Mutating a nanobody against an ABM domain-containing protein

The target was an ABM domain-containing protein from the Terrabacteria group, and the sequence used may be just one domain of it. Its site combined helices, strands and a loop. The binder was a nanobody of 112 residues. All structures and effects described here were computed, and none was measured experimentally.

Target sequence: MKFIQVMEFKSTIEEAQKGLEEYIEVAGSKTTARVVTICVDRDDPETIIQIIEFDSYESAMQNNELDETQESSSEHEENVGSVTFRNLDVAGVYEL

Starting nanobody: EVQLVESGGGLVQAGGSLRLSCVASGITIGKVWMAWYRQPPGNERDWVATIEGDSTHYADSVKGRFTVSRDNAKNTLYLQMNSLEPEDTATYYCWDQQFRIWGQGTLVTVSS

In silico complex, binder last:
């Protein structure tokens, strides 16, 4: 089933969205990421959460092979430093 | 400063074994996802194996032949490669998810 990576880092939402939009533009159809949801913590507005959905664990590892992903990751690290990751197997999806 | 330094590559005959090391500094391994990737000559980089905590995952092409492990006291990631084939010839890189950095690579050449 699907795989989710969650990224947590300190930034402004404006800079985080700009970085994500630039990645989407340069990666285009090459990225194996399917959905990205970007959030800001209501209680800590400098805390950004990006939730990235992939078709599989292997798909996420393949996305990391891409030059576009590596360039974007390098720029992101220069701007915000380390990122806390959660790497999640999707056990189920429920529509209410 | 975070650094990953791979070593242990070399020339080995098909059917042989080799153990690669990745010494980390500036980061504590064991709590983050780390992985081995390889780049065959003239080709794209391929994922090989991943470790986080006690959980390990392998590409199909290496399952049963390669084992990823770590020694937290030495802050070192290992890749034990057994039953090597000429198709395993590549530069092997370790990678760290937290800082998203690569080591410099270590070359493995498997001769017929």
């Amino acid at each position: 089933m699907k795989f989710i990576q969650v990224m947590e880092f300190k930034s402004t939402i404006e800079e985080a969205q700009k970085g994500l939009e630039e990645y989407i533009e340069v990666a285009g159809s090459k990225t194996t990421a399917r959905v990205v949801t970007i959030c800001v913590d209501r209680d800590d507005p400098e805390t950004i959460i990006q939730i990235i959905e992939f078709d599989s664990y292997e798909s996420a590892m393949q996305n990391n092979e891409l030059d576009e992903t590596q360039e974007s990751s390098s720029e992101h690290e220069e701007n915000v430093g380390s990122v806390t990751f959660r790497n999640l197997d999707v056990a189920g999806v429920y529509e209410l | 400063e975070v650094q990953l330094v791979e070593s242990g590559g070399g020339l080995v005959q098909a059917g042989g074994s080799l153990r690669l090391s990745c010494v980390a500094s500036g980061i504590t391994i064991g709590k983050v996802w780390m992985a081995w990737y390889r780049q065959p000559p003239g080709n794209e980089r391929d994922w090989v194996a991943t470790i986080e905590g006690d959980s390990t995952h392998y590409a199909d092409s290496v399952k049963g032949r390669f084992t990823v492990s770590r020694d937290n006291a030495k802050n070192t990631l290992y890749l034990q490669m057994n039953s090597l084939e000429p198709e395993d010839t590549a530069t092997y890189y370790c990678w760290d998810q937290q800082f998203r950095i690569w080591g410099q690579g270590t070359l493995v050449t498997v001769s017929s």

Residues are numbered sequentially along each chain, without an antibody numbering scheme. The helical part of the site ran from target Tyr57 to Glu77, followed by a loop at Gly81 to Val83 and a strand bearing Phe85 and Asn87. Each step mutated the current lead, the best nanobody so far, and was compared with it.

Step 1. Gln97Asp/Phe99Asn changed CDR3, where Gln97 lay against target Phe85 and hydrogen-bonded to Asn87, and Phe99 rested on target Ser82. With these mutations, predicted affinity fell. No reliable binding geometry emerged. Both replacements were shorter and more polar, and either may have failed to reach its partner.

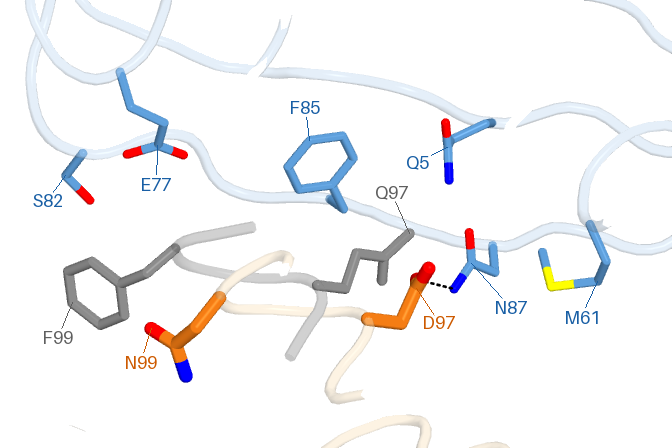
Gln97Asp/Phe99Asn near target Ser82, Phe85 and Asn87, with old side chains gray, new ones orange and target residues blue. Throughout, dashed lines are the polar contacts of just the one model drawn; the discussion ignores those that don't recur across predictions.

Step 2. Arg100Leu replaced a CDR3 residue that touched target Ser73, His76, Glu77, Val83 and Phe85, and hydrogen-bonded to His76 and the Gly81 backbone. For this variant, the modelled association was disfavored relative to the starting lead. Its placement was uncertain. Leucine's side chain cannot form hydrogen bonds, which probably mattered in this partly polar patch.

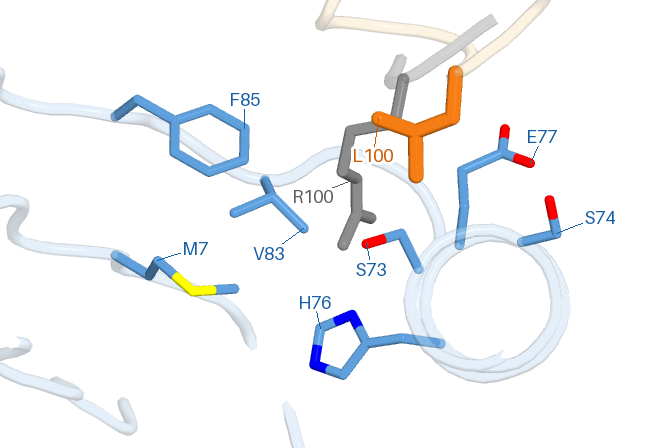
Arg100Leu beside target Ser73, His76, Glu77, Val83 and Phe85.

Step 3. Thr50Met/Glu52Leu altered CDR2, where Thr50 packed against and hydrogen-bonded to target Tyr57, and Glu52 grazed target Asn87. Once these mutations were made, the predicted interaction was undermined. The complex could not be modelled with confidence. Methionine may have crowded the tyrosine, though leucine's share was not separated.

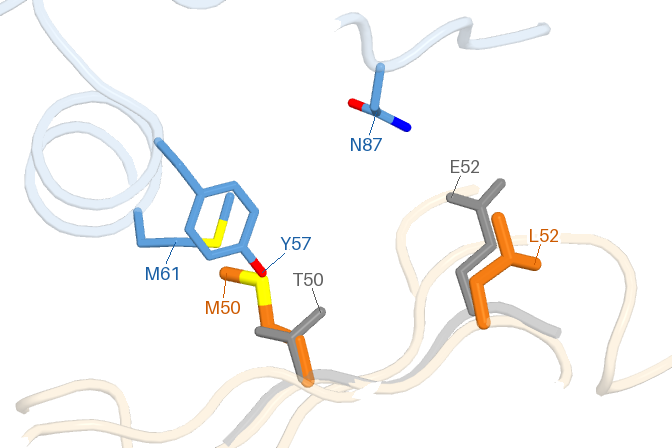
Thr50Met/Glu52Leu, overlaid on the earlier design's pose, near target Tyr57, Met61 and Asn87.

Step 4. Trp95Tyr/Gln98Phe/Arg100Thr changed three CDR3 residues. Trp95 lay on target Asn64, Gln98 paired backbone to backbone with target Val83, and Arg100 bridged helix and loop. Computed affinity dropped, and no dependable pose was found. Threonine's short reach was a plausible cause, but any of the three could have contributed.

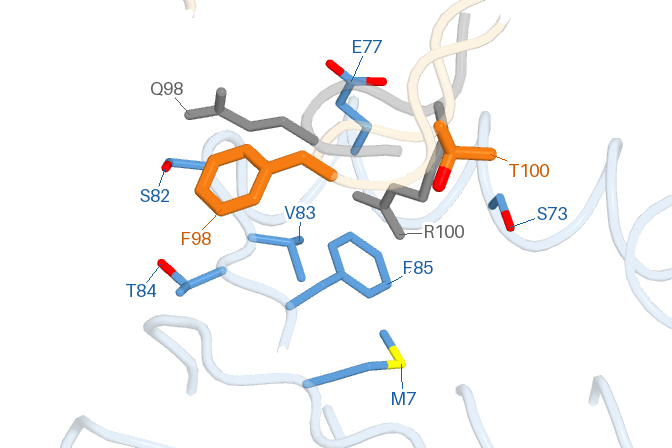
Arg100Thr and Gln98Phe near target Ser73, Glu77, Ser82, Val83 and Phe85.

Step 5. Trp33Thr/His57Trp/Gln98Met involved all three CDRs. Trp33 touched target Phe3, Tyr57, Met61 and Asn87, the binder's His57 leaned on target Tyr57, and Gln98 made its backbone bond. The predicted association was less favorable than the lead's. With no trustworthy pose, lost hydrophobic surface at 33 and added bulk at 57 were only possible explanations.

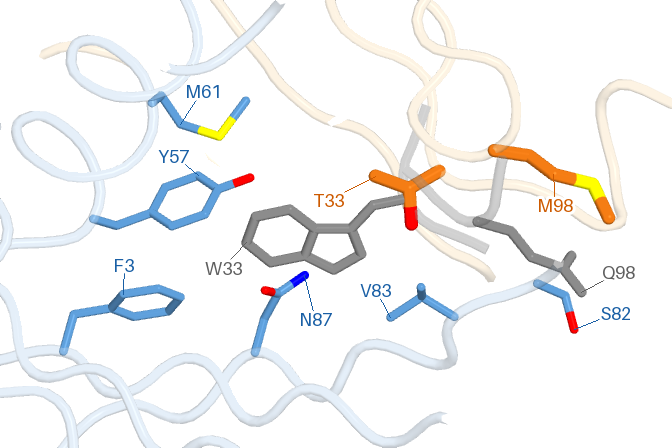
Trp33Thr and Gln98Met near target Phe3, Tyr57, Met61, Val83 and Asn87.

Step 6. Thr50Ser/Tyr58Phe/Phe99Tyr made three conservative changes. Thr50 contacted target Tyr57, the binder's Tyr58 had no lasting partner, and Phe99 sat on target Ser82. The modelled interaction was strengthened, and this variant became the current lead. Ser50 kept the hydrogen bond without the packing, Phe58 still had no steady contact, and Tyr99 stayed on Ser82. These contacts did not explain the gain or single out a mutation.

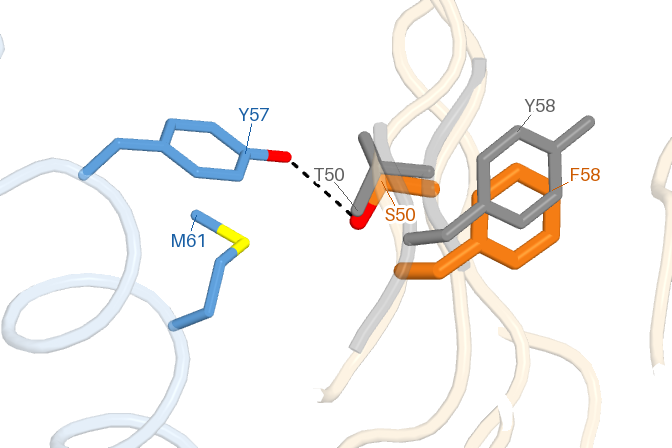
Thr50Ser and Tyr58Phe, with target Tyr57 and Met61.

Step 7. Ser50Ile/Glu52Arg/Arg100Leu replaced the hydroxyl bonded to target Tyr57, the glutamate skimming target Asn87 and the arginine bonded to target His76. Predicted affinity fell sharply, leaving no credible pose. Arg100Leu had already been unfavorable alone, and a bulkier residue at 50 or the charge reversal at 52 may have added to the loss.

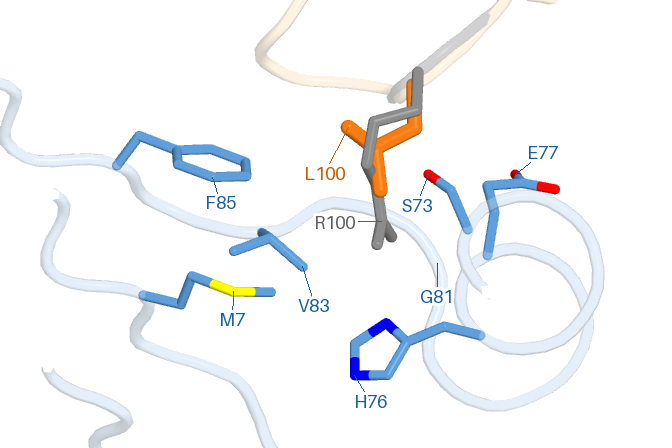
Arg100Leu, overlaid on the earlier design's pose, near target His76, Glu77, Gly81, Val83 and Phe85.

Step 8. Trp33Leu/Gln97His/Gln98His changed Trp33, now against target Tyr57 and Asn87, and the two glutamines facing target Phe85, Asn87 and Val83. The computed association was disfavored relative to the lead. The binder found no well-defined position. A rigid histidine might not reproduce Gln97's hydrogen bond, but this combination could not assign the cause.

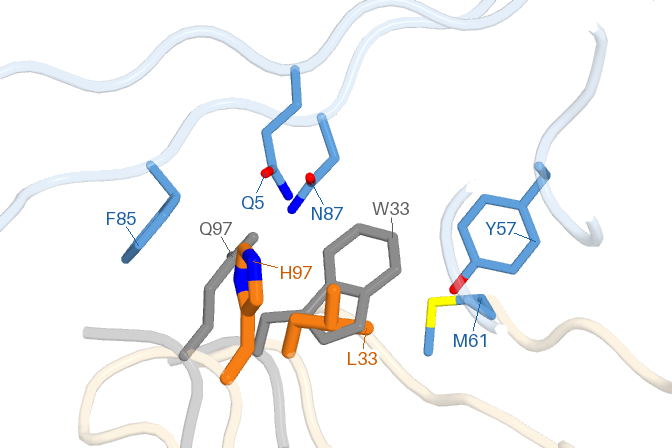
Gln97His and Trp33Leu among target Gln5, Tyr57, Met61, Phe85 and Asn87.

Step 9. Trp95Arg/Gln97Tyr/Arg100Asn replaced the CDR3 residues covering target Asn64, the Phe85 and Asn87 strand, and the patch around His76. The predicted interaction was severely undermined, and no convincing complex formed. Changing size and chemistry at three contact points probably removed too much of the loop's fit at once.

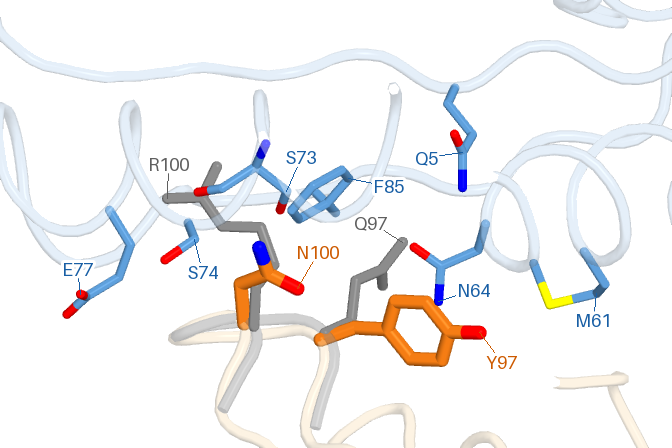
Arg100Asn and Gln97Tyr, overlaid on the earlier design's pose, near target Gln5, Asn64, Ser73, Glu77 and Phe85.

Step 10. Glu52Pro/Tyr99Arg/Arg100Asn altered a marginal contact with target Asn87, the ring on target Ser82 and the arginine reaching target His76 and Gly81. Modelled affinity dropped steeply. The pose was unresolved, so the reasons were speculative: proline could have distorted CDR2, while CDR3 lost both a ring and its long reach at 100.

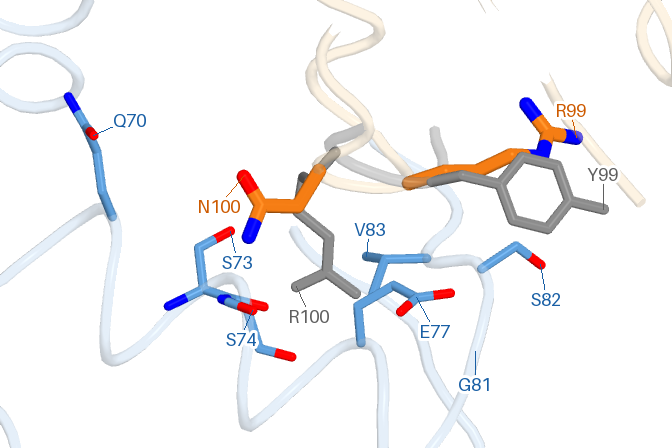
Arg100Asn and Tyr99Arg, overlaid on the earlier design's pose, near target Ser73, Glu77, Gly81 and Ser82.

Step 11. Ser50Ala removed the hydroxyl that hydrogen-bonded to target Tyr57. The predicted association was on par with that of the lead, which was retained. Ala50 only brushed target Tyr57 and Met61. The hydrogen bond therefore seemed dispensable, and small size may have mattered more here than polarity.

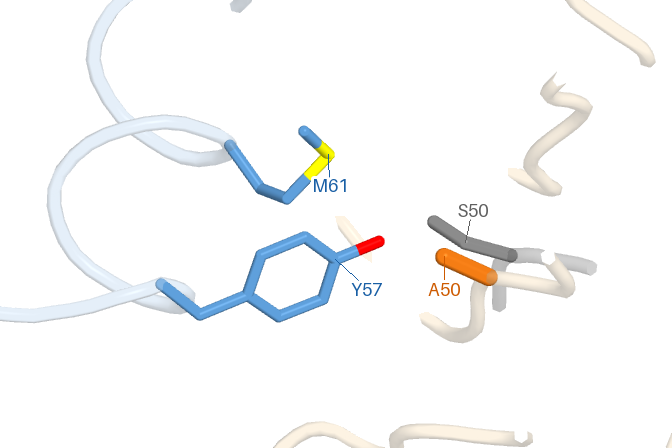
Ser50Ala next to target Tyr57 and Met61.

Step 12. Trp33Leu, on its own, shrank the CDR1 side chain lying against target Tyr57 and Asn87. The computed interaction was greatly strengthened, and the variant became the current lead. Leu33 packed on target Tyr57 and Met61. The binder's framework Tyr37 gained packing on Met61, and its Glu52 now packed against and hydrogen-bonded to target Asn87. A compact hydrophobic residue apparently suited the helix face and let its neighbors settle closer. This also pointed to the histidines as the likely problem in step 8.

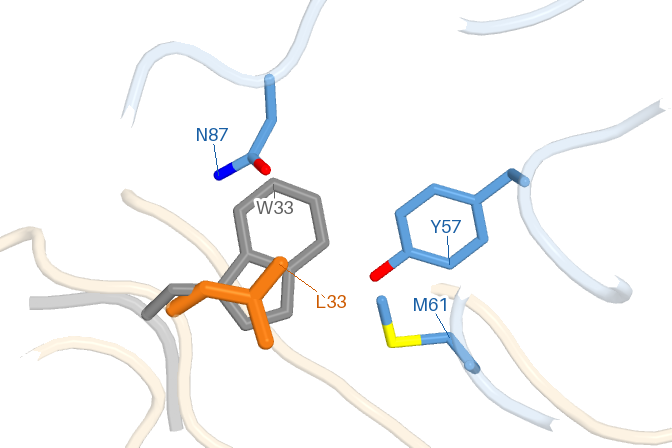
Trp33Leu with target Tyr57, Met61 and Asn87.

Step 13. Ser50Thr/Gln98Arg/Tyr99Phe restored two starting residues and replaced Gln98. Ser50 had bonded to target Tyr57, residues 98 and 99 both touched target Ser82, and Gln98 paired with the Val83 backbone. Predicted affinity fell markedly. The mutated positions kept their contacts, and Phe99 added target Glu77 and Gly81. However, Leu33 lost target Tyr57 and Met61, Tyr37 lost its packing on target Asn64, and binder Glu44 approached the like-charged target Glu65. A shift of the whole binder probably outweighed the additions, which included bonds from its backbone to target Gln62.

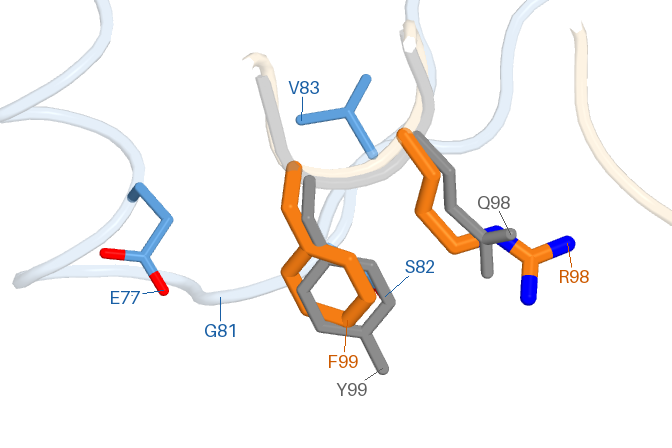
Tyr99Phe and Gln98Arg beside target Glu77, Gly81, Ser82 and Val83.

Step 14. Glu52Asn shortened and neutralized the CDR2 residue that packed against and hydrogen-bonded to target Asn87. The modelled association matched that of the lead, which stayed in place. Asn52 made only a glancing contact with Asn87, and Leu33 slipped off target Tyr57. The bond from Glu52 was thus unlikely to be the main source of the gain in step 12.

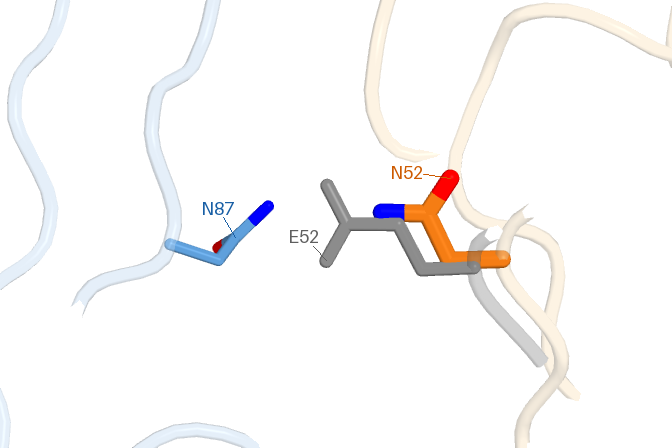
Glu52Asn near target Asn87.

Step 15. Gln97Phe put an aromatic ring in place of the amide that lay on target Phe85 and hydrogen-bonded to Asn87. The predicted interaction was badly undermined, with no reliable pose. Phenylalanine is bulkier and cannot make that bond. Given the earlier variants carrying aspartate, histidine and tyrosine here, the position seemed to need glutamine's particular length and polar tip.

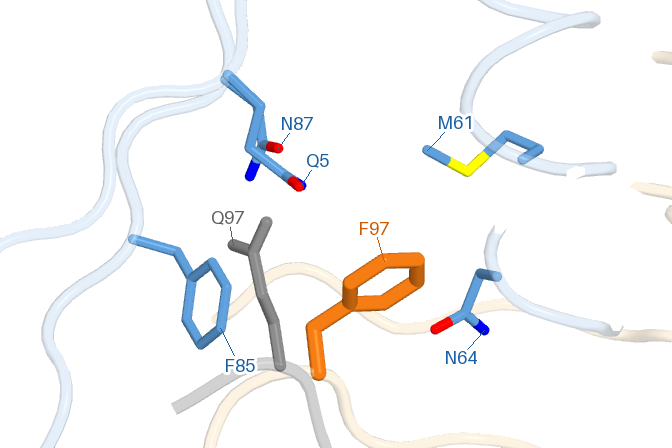
Gln97Phe among target Gln5, Met61, Asn64, Phe85 and Asn87.

Step 16. Ser50Gly/His57Thr/Arg100His changed two residues touching target Tyr57 and the arginine spanning target Ser73 to Phe85. Computed affinity held about steady, and the lead was kept. Gly50 barely reached Tyr57, while Thr57 still packed on it. His100 moved to target Asn64, Gln70 and Ser73, hydrogen-bonding to the Asn64 backbone and, through its own backbone, to Gln70. Binder Gln97 gained a bond to target Gln5, while Leu33, Tyr37 and Trp47 each lost a contact. The new polar contacts may have compensated, so arginine was not the only workable residue at 100.

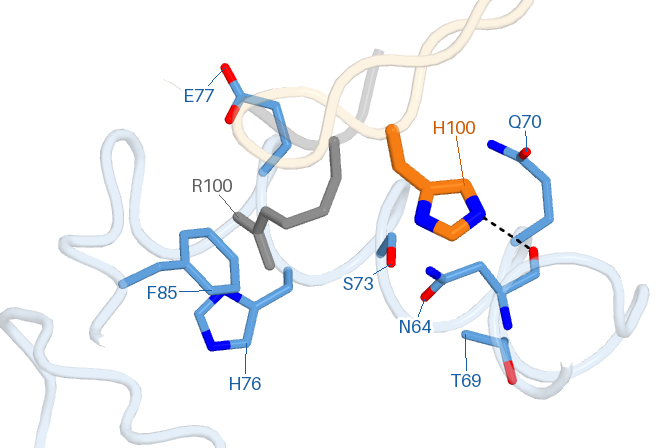
Arg100His near target Asn64, Gln70, Ser73, His76 and Glu77.

Step 17. Leu33Asp/Ser50Arg/Tyr99Lys introduced charges where the binder met target Tyr57, Met61 and Ser82. The predicted association was strongly disfavored relative to the lead. No clear pose remained. Burying aspartate against a hydrophobic patch and fitting arginine into a small residue's space were both likely to be costly, although neither was tested alone.

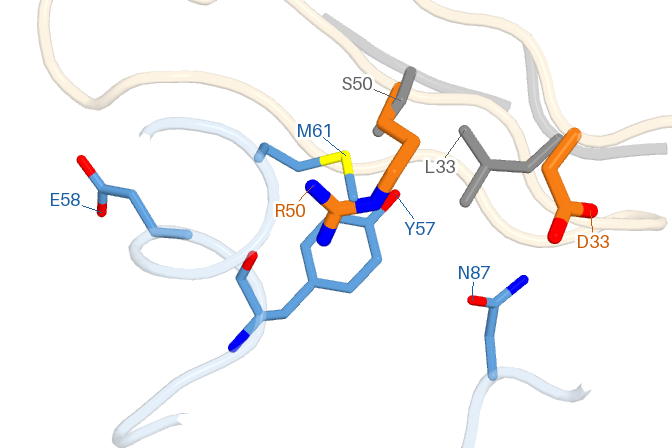
Leu33Asp and Ser50Arg, overlaid on the earlier design's pose, near target Tyr57, Glu58, Met61 and Asn87.

Step 18. Thr28Asp/Ser55Arg changed a CDR1 and a CDR2 residue, neither in steady contact with the target. The modelled interaction was strengthened, and this variant became the current lead. Neither new side chain gained a lasting partner, and Glu52 lost its packing on target Asn87. The contacts did not account for the improvement, and an effect on loop shape or long-range electrostatics remained conjecture.

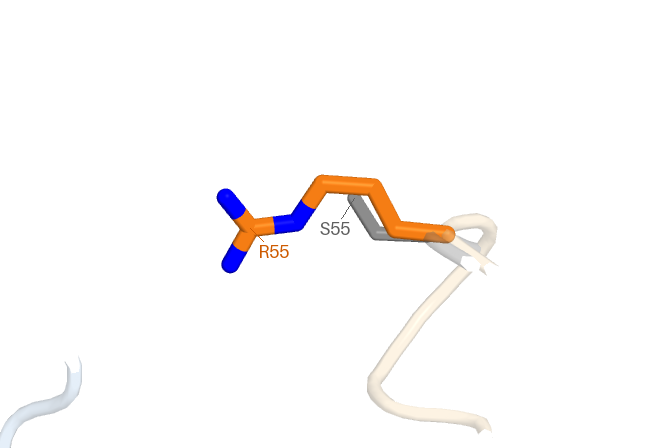
Ser55Arg, with no target residue close enough to be drawn.

Step 19. His57Ile/Gln97Asn/Gln98Phe replaced the histidine on target Tyr57 and the glutamines along target Ser82, Val83, Phe85 and Asn87. Predicted affinity fell substantially, and the binder could not be placed with confidence. Asparagine kept the amide but was one carbon shorter, perhaps too short to reach Asn87. The other two mutations may also have contributed.

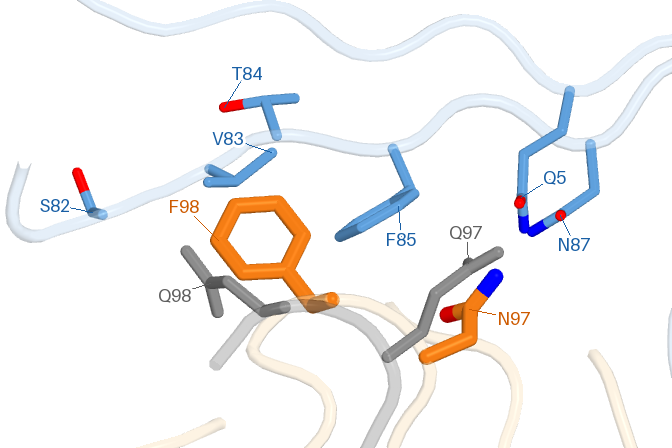
Gln97Asn and Gln98Phe near target Gln5, Ser82, Val83, Phe85 and Asn87.

The best design overall was the lead from step 18, carrying Thr28Asp/Trp33Leu/Thr50Ser/Ser55Arg/Tyr58Phe/Phe99Tyr. It was predicted to bind far better than the starting nanobody, with a confidently modelled interface.

Final nanobody: EVQLVESGGGLVQAGGSLRLSCVASGIDIGKVLMAWYRQPPGNERDWVASIEGDRTHFADSVKGRFTVSRDNAKNTLYLQMNSLEPEDTATYYCWDQQYRIWGQGTLVTVSS

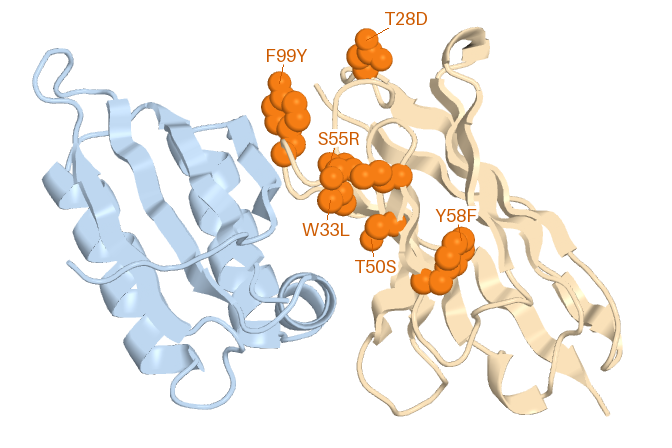
The final complex, with the target pale blue, the binder pale orange and side chains that differ from the start as orange spheres.

On the helical face around target Tyr57 and Met61, the predictions favored a compact hydrophobic residue at binder position 33, with leucine giving the only gain traced to a single mutation. Position 50 did best small: serine, alanine and, in combination, glycine were accepted. The framework completed this face, with binder Tyr37 and Trp47 against target Met61 and Glu65, while Trp95 of CDR3 covered target Asn64.

Along the target's strand and loop, the predictions favored keeping binder Gln97 for Phe85 and Asn87, Gln98 with its backbone bond to Val83, and a ring at 99 over Ser82, although 98 and 99 were never changed alone. Position 100 suited a sizeable hydrogen-bonding side chain, either arginine at target His76 or, in one combination, histidine at target Asn64. The computed results argued against replacing Gln97 and against leucine at 100 and, less directly, against charge at 33, bulk at 50 and changes that pulled Leu33 away from both of its partners on the helix.